Interviewer: The target is a UPF0033 domain-containing protein from Bacillota: MNKRFIDCLGEMCPIPVIKAEEEFKKLNPGESFVLETDHSCAPLFIKKQLKKYKCKIKVKEVDFGIWQVTVEKC

The starting antibody Fv, numbered sequentially along each chain, is: VH: QVQLVQSGAEVKKPGASVKVSCKASGYNFLSSLTNWMRQAPGQGLEWMGWIYPKYGLETYADKFQGRVTFTLDTSISTAYMELSRLRSDDTAVYYCARIGDYEIPEFYWGQGTLVTVSS VL: DVVMTQSPLSLPVTLGQPASISCRSSQSLLKSKGRNFLHWYLQKPGQSPQLLIYLASNRASGVPDRFSGSGSGTDFTLKISRVEAEDVGVYYCMQDVVATYTFGQGTKLEIK

This is the structural model for those sequences.
């Protein structure tokens, strides 16, 4: 699977959102990325910022205190 | 070169609101967090919240949730903090502070704004 | 919000002697890759707070090596190996492990 992966471990909340929006703008429809974060505010802020776009967002806690945010461009 | 210039001292009665301005220069205002803190006389630092201007993302400390509001005028690189329903224990120096490096949390502070709440 | 508790709150110290300040958090500040989201600041008299130590143990640029930080999880310590006159001020620990930052109460270091 050729999903792009964005490592945001150790990065505070606005940084994962910035990186998510920058990567989203590079996607073609149907493409996706996974962003990994250890800051619980990041999934919430990513959803808030990206809801203005046509996209699907899934959040999964993959380890204690580590979340993966999957974003697919529609 | 980084500079944050705040509005002048204010005297308020209990129950009133205050709005402090913070004009930024010498850095990218849109892509830097603006933090708000206060320090009551003889007391320690207290973080009130931050706003990220580019996206308008904001976070408030629990103690101030519901009483504090952050706003922006990005055309003049200015942030505002409004604190409502003032009481005497809100007497403090209020600071805006920029954090530009998110991995190394170094703050660049405004000069402070004394807000005195007395009847 | 995460509660940060410092001790002592007042620390008189003899010039040239070591000093130690404790900071305890109400929840773990340890995240993946072994990082602790705990930072130390010094507010010298009449000045704005300046960063001393970030991520528990890293000295900020320009900070003398007599300052060191240690600890993990919920218990952290700032040490000054030999106190100098310029070290007078109020020391704060601060956490940014969550979006709502919090400072400790401050420790006032004075030369006795």
């Amino acid at each position: 699977m050729n999903k792009r992966f964005i490592d945001c471990l150790g990065e505070m909340c606005p940084i994962p959102v910035i990186k998510a929006e920058e990567e989203f703008k590079k996607l073609n429809p149907g493409e996706s990325f996974v962003l990994e974060t250890d800051h619980s505010c990041a999934p919430l802020f990513i959803k808030k910022q990206l809801k203005k776009y046509k996209c699907k967002i899934k959040v999964k806690e993959v380890d204690f205190g580590i979340w993966q945010v999957t974003v697919e461009k529609c | 070169q980084v500079q944050l210039v705040q509005s002048g001292a204010e005297v308020k009665k209990p129950g009133a609101s205050v709005k402090v301005s913070c004009k930024a220069s010498g850095y990218n205002f849109l892509s830097s967090l603006t933090n708000w803190m206060r320090q009551a006389p003889g007391q320690g630092l207290e973080w009130m919240g931050w706003i990220y201007p580019k996206y308008g993302l904001e976070t408030y400390a629990d103690k101030f949730q519901g009483r504090v509001t952050f706003t922006l005028d990005t055309s003049i690189s200015t942030a505002y903090m409004e604190l409502s329903r003032l009481r005497s224990d809100d007497t403090a120096v209020y600071y805006c502070a920029r954090i530009g490096d998110y991995e190394i949390p170094e703050f660049y502070w405004g000069q402070g704004t004394l807000v005195t709440v007395s009847s | 919000d995460v509660v940060m508790t410092q001790s002592p709150l007042s620390l008189p110290v003899t010039l040239g002697q070591p000093a130690s300040i404790s900071c305890r958090s109400s929840q773990s500040l340890l995240k993946s890759k072994g990082r602790n989201f705990l930072h130390w600041y010094l507010q010298k008299p009449g000045q704005s707070p300046q960063l001393l130590i970030y991520l528990a143990s890293n000295r900020a640029s320009g900070v003398p090596d007599r300052f060191s930080g240690s600890g993990s999880g919920t218990d952290f310590t700032l040490k000054i190996s030999r106190v100098e006159a310029e070290d007078v001020g109020v020391y704060y620990c601060m956490q940014d492990v969550v979006a709502t930052y919090t400072f400790g109460q401050g420790t006032k270091l004075e030369i006795k």

Where do they meet?

Designer: The heavy chain covers a largely hydrophobic patch around target P14, I15, I18 and F45. The light chain meets target D7 and loop residues including L9, M12, D38 and H39. All structures and effects here are a model's predictions, plausible but unmeasured.

Interviewer: What does heavy-chain E58D do in CDR-H2?

Designer: The calculation is indifferent, so the starting design remains the parent. Neither acidic side chain holds a steady contact with the target.

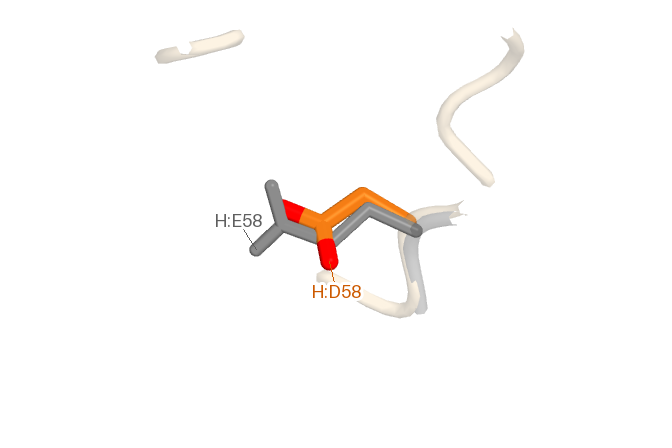
Heavy-chain E58D, with the old side chain gray and the new orange; target residues, blue elsewhere, are too distant to appear. These views use one predicted model apiece and draw its polar contacts as dashes; the text counts only contacts that most of the models share.

Interviewer: And light-chain D96T, in CDR-L3?

Designer: It is expected to enhance affinity, and becomes the parent. Aspartate only grazes target H39, whereas threonine rests against target M12, which probably prefers an uncharged neighbor with a methyl group. Meanwhile, light-chain Y101 loses M12, and heavy-chain Y55 loses its hydrogen bond to target E21.

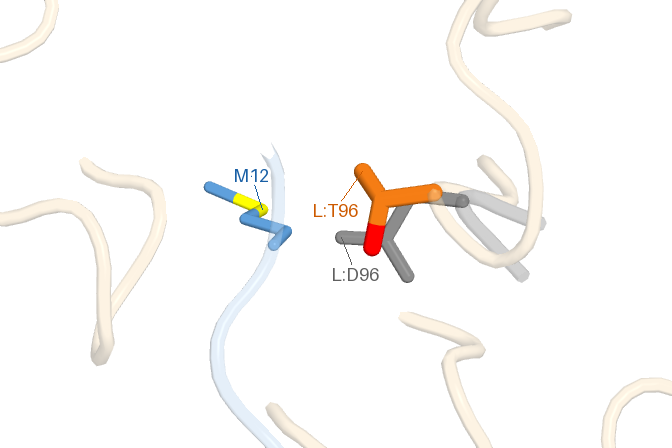
Light-chain D96T beside target M12.

Interviewer: What about heavy-chain W50M and Y55F together, in CDR-H2?

Designer: The pair is favored by the calculation and carried forward. Methionine keeps tryptophan's contact with target F45 and adds C41. Phenylalanine keeps target I18, E21 and Q49 and adds V17. Shedding a hydroxyl that no longer bonds to E21 may suit this helix, but neither mutation can take the credit alone.

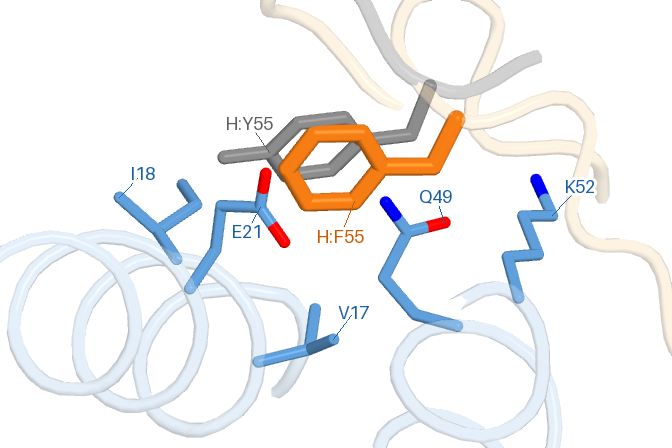
Heavy-chain Y55F among target V17, I18, E21, Q49 and K52.

Interviewer: How does heavy-chain Y102W fare in CDR-H3?

Designer: It is expected to reduce affinity, so the parent stays. Tyrosine touches target I15, and tryptophan also reaches I18. However, the pose shifts, separating heavy-chain M50, Y52 and F55 from target F45, P14 and V17, respectively. Other contacts form, but the larger ring may fit only at its neighbors' expense.

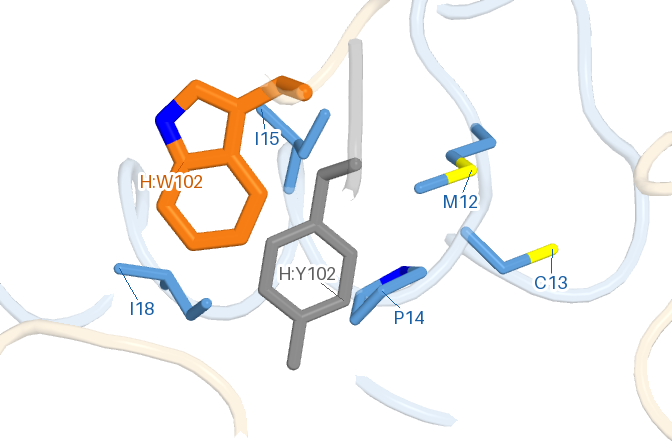
Heavy-chain Y102W near target P14, I15 and I18.

Interviewer: And light-chain V98L, in CDR-L3?

Designer: The calculation disfavors it, and valine stays. Both residues merely brush target S40. Light-chain A99 loses a backbone hydrogen bond to S40, but contacts appear elsewhere, leaving no clear explanation.

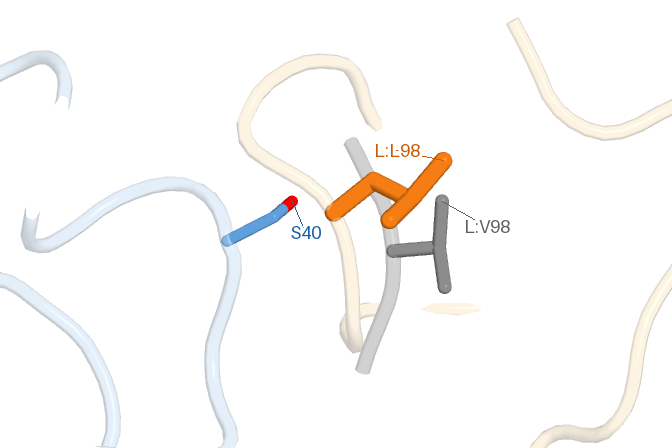
Light-chain V98L beside target S40.

Interviewer: What happens with heavy-chain Y102F?

Designer: This mutant is favored by the calculation and becomes the parent. Where tyrosine contacts target I15, phenylalanine lies against P14, I15 and I18. That nonpolar surface seems to suit a compact ring without a hydroxyl.

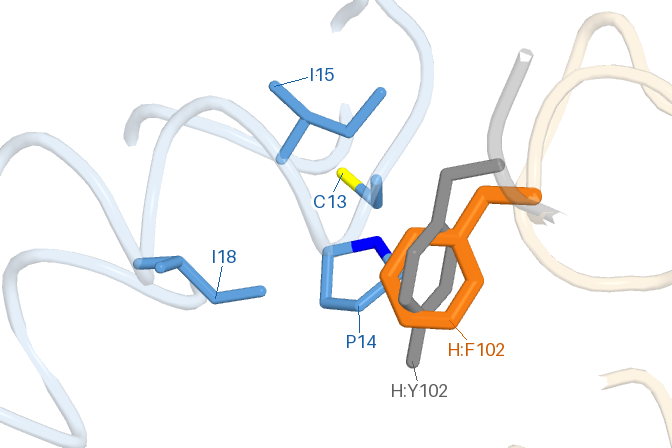
Heavy-chain Y102F with target C13, P14, I15 and I18.

Interviewer: And heavy-chain M50W, returning to tryptophan?

Designer: That is expected to enhance affinity, giving a new parent. By now methionine has no steady target contact, while tryptophan reaches target F45, although heavy-chain T59 loses it. The broad ring plausibly makes a better partner for that aromatic residue.

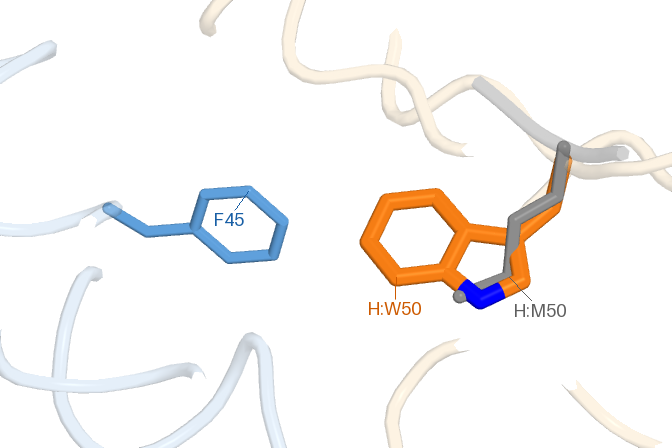
Heavy-chain M50W beside target F45.

Interviewer: What does light-chain K31G do in CDR-L1?

Designer: It is strongly disfavored by the calculation and is dropped. Lysine lies along target D38 and H39 and hydrogen-bonds to the D38 backbone, whereas glycine hardly reaches D38. Heavy-chain E103 also loses target M12 and I15, suggesting that lysine steadies the wider interface.

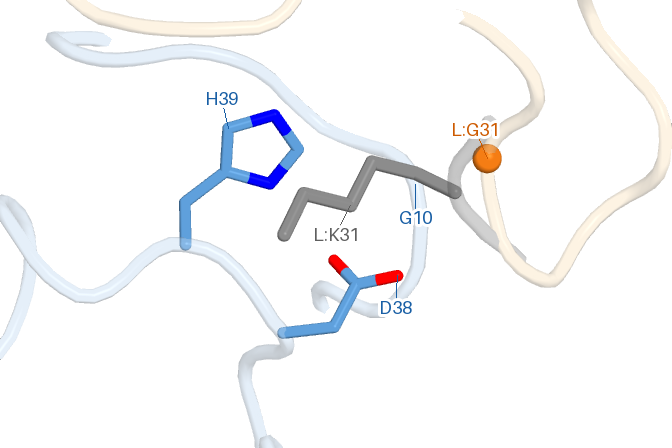
Light-chain K31G near target G10, D38 and H39.

Interviewer: How about heavy-chain E103Y, in CDR-H3?

Designer: Affinity is expected to fall, so glutamate stays. Either side chain sits against target M12 and I15, so the ring gains no new partner. Light-chain R35 stops packing against target G10, which may contribute, but the cause is uncertain.

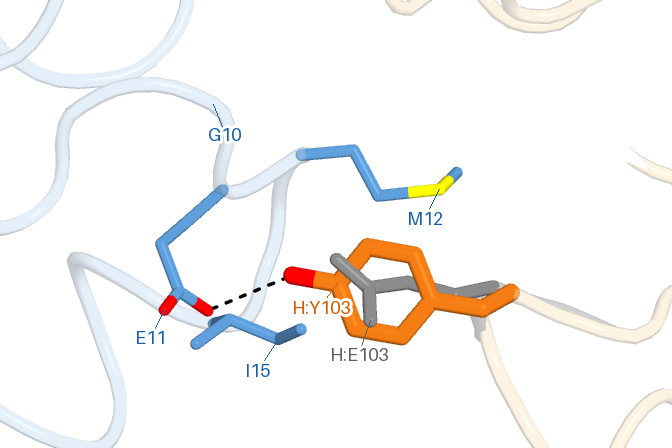
Heavy-chain E103Y with target G10, E11, M12 and I15.

Interviewer: And heavy-chain Y52F in CDR-H2, with light-chain S32G in CDR-L1?

Designer: Predicted affinity is about the same, and the parent stands. Both rings cover target P14 and I18. Glycine gives up serine's contact with target L9 and its side-chain hydrogen bond to target D38, but retains the backbone bond to D38.

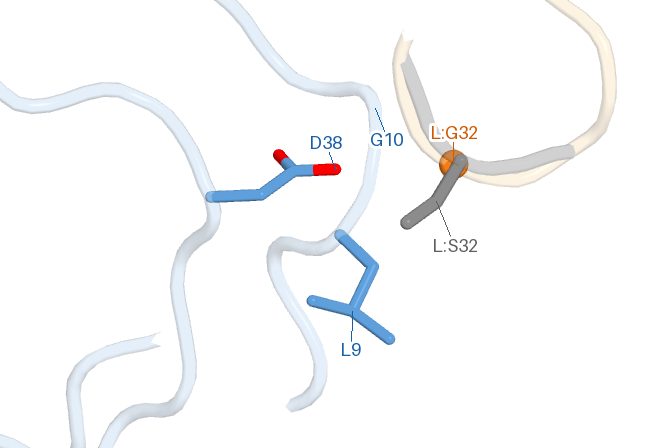
Light-chain S32G, from the paired mutant, near target L9, G10 and D38.

Interviewer: What about light-chain S32G alone?

Designer: Again the calculation has no preference, and serine stays. The same side-chain contacts vanish while the backbone bond persists. The backbone therefore seems to matter more here, and comparing the two mutants suggests that the hydroxyl of heavy-chain Y52 is dispensable too.

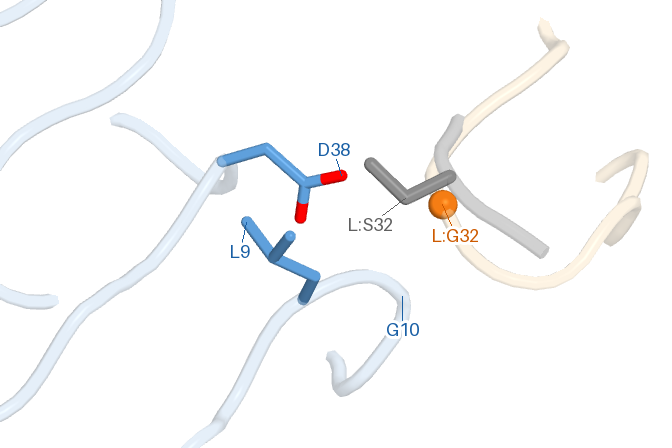
Light-chain S32G alone, near target L9, G10 and D38.

Interviewer: How does light-chain F37R fare in CDR-L1?

Designer: It is expected to reduce affinity sharply and is not kept. Phenylalanine contacts target M12 and H39. Arginine keeps M12 and hydrogen-bonds to the target G10 backbone, but loses H39, while heavy-chain E103 loses its packing. A new polar bond apparently cannot replace the ring's fit.

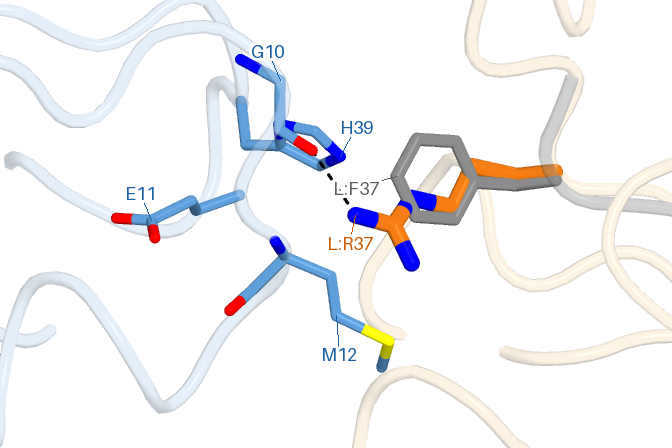
Light-chain F37R among target G10, E11, M12 and H39.

Interviewer: And heavy-chain E58V with light-chain Y101R, the latter in CDR-L3?

Designer: The calculation heavily disfavors the pair, so the parent remains. Valine loses glutamate's glancing contact with target F45. Tyrosine rests on target M12 in this parent, whereas arginine only skims M12 and C13. Heavy-chain F55 and L57 lose contacts too. Placing a charge beside methionine may be costly, though neither mutation is isolated.

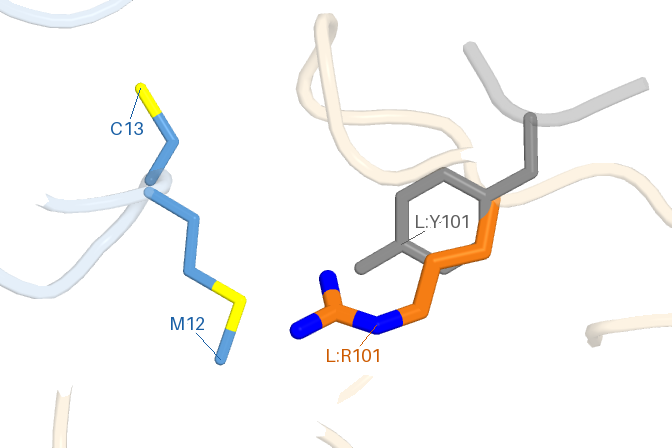
Light-chain Y101R beside target M12 and C13.

Interviewer: What happens with heavy-chain F102Y?

Designer: A large drop in affinity is expected, so phenylalanine stays. Tyrosine keeps target P14 and I15 but trades I18 for M12, and neighboring heavy-chain E103 loses M12 and I15. This again suggests that a hydroxyl sits poorly on this patch.

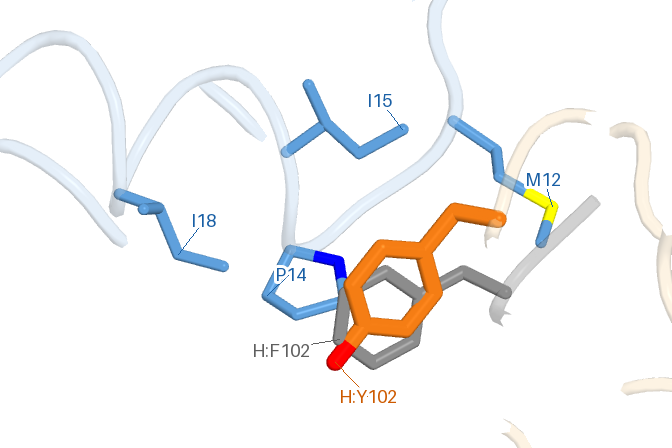
Heavy-chain F102Y with target M12, P14, I15 and I18.

Interviewer: What about light-chain K31G and R35N together, in CDR-L1?

Designer: They are strongly disfavored by the calculation and left behind. Glycine again gives up lysine's hold on target D38 and H39. Asparagine loses arginine's packing against target G10 and its hydrogen bond to that backbone. Since K31G alone is already very costly in the model, the share due to R35N is unclear.

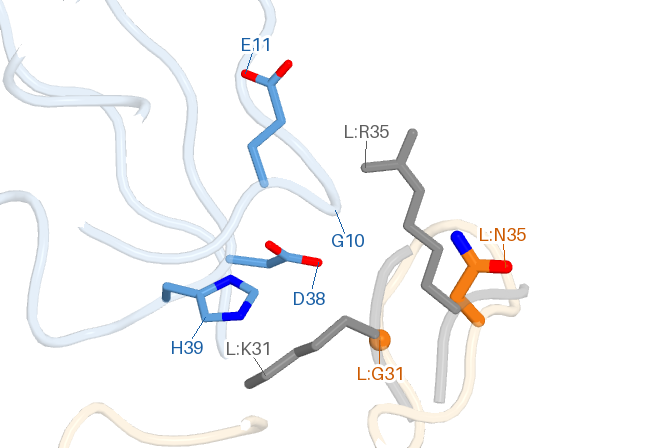
Light-chain K31G and R35N near target G10, E11, D38 and H39.

Interviewer: And light-chain S32R with Y101I?

Designer: This mutant is expected to reduce affinity greatly, and the parent stands. Arginine keeps target L9 and the backbone bond to D38, loses serine's side-chain bond, and adds target I66 and a salt bridge to D63. Isoleucine loses tyrosine's contact with target M12, and heavy-chain E103 loses its packing. Uncovering M12 may outweigh the gains, but either mutation could be responsible.

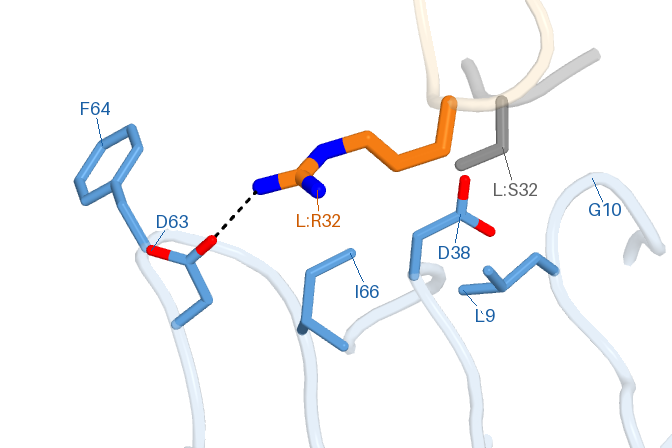
Light-chain S32R among target L9, D38, D63 and I66.

Interviewer: Which design comes out best overall?

Designer: The one carrying light-chain D96T and heavy-chain Y55F and Y102F, with heavy-chain W50 restored. The calculation strongly favors it over the start and predicts its interface confidently. Its sequence is: VH: QVQLVQSGAEVKKPGASVKVSCKASGYNFLSSLTNWMRQAPGQGLEWMGWIYPKFGLETYADKFQGRVTFTLDTSISTAYMELSRLRSDDTAVYYCARIGDFEIPEFYWGQGTLVTVSS VL: DVVMTQSPLSLPVTLGQPASISCRSSQSLLKSKGRNFLHWYLQKPGQSPQLLIYLASNRASGVPDRFSGSGSGTDFTLKISRVEAEDVGVYYCMQTVVATYTFGQGTKLEIK

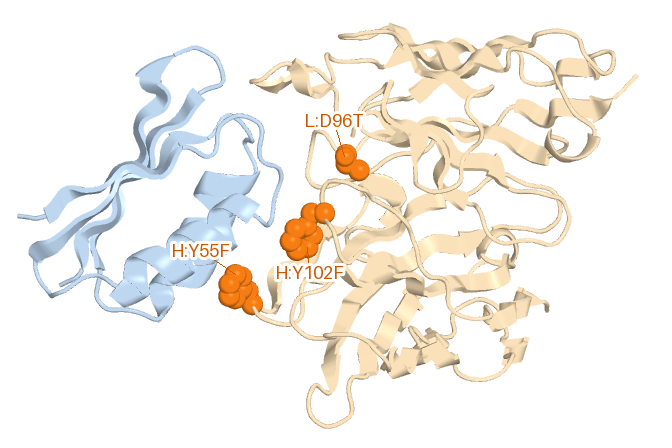
The final complex, with the target pale blue, the binder pale orange and side chains that differ from the start as orange spheres.

Interviewer: So what does this target want from a binder?

Designer: The predictions favor aromatic rings fitted to its hydrophobic surface: heavy-chain F102 on target P14, I15 and I18, and heavy-chain W50 on target F45. Heavy-chain Y52, F55 and L57 complete that cover, though their separate contributions are unresolved. Around target M12, the predictions favor uncharged light-chain T96, aromatic F37 and probably Y101, with glutamate preferred to tyrosine at heavy-chain 103. At target D38 and H39, they favor the long side chain of light-chain K31, while neighboring position 32 tolerates glycine.

They disfavor a hydroxyl or larger ring at heavy-chain 102, leucine at light-chain 98, removing the side chain of light-chain K31, and trading aromatic packing near target M12 for a positive charge.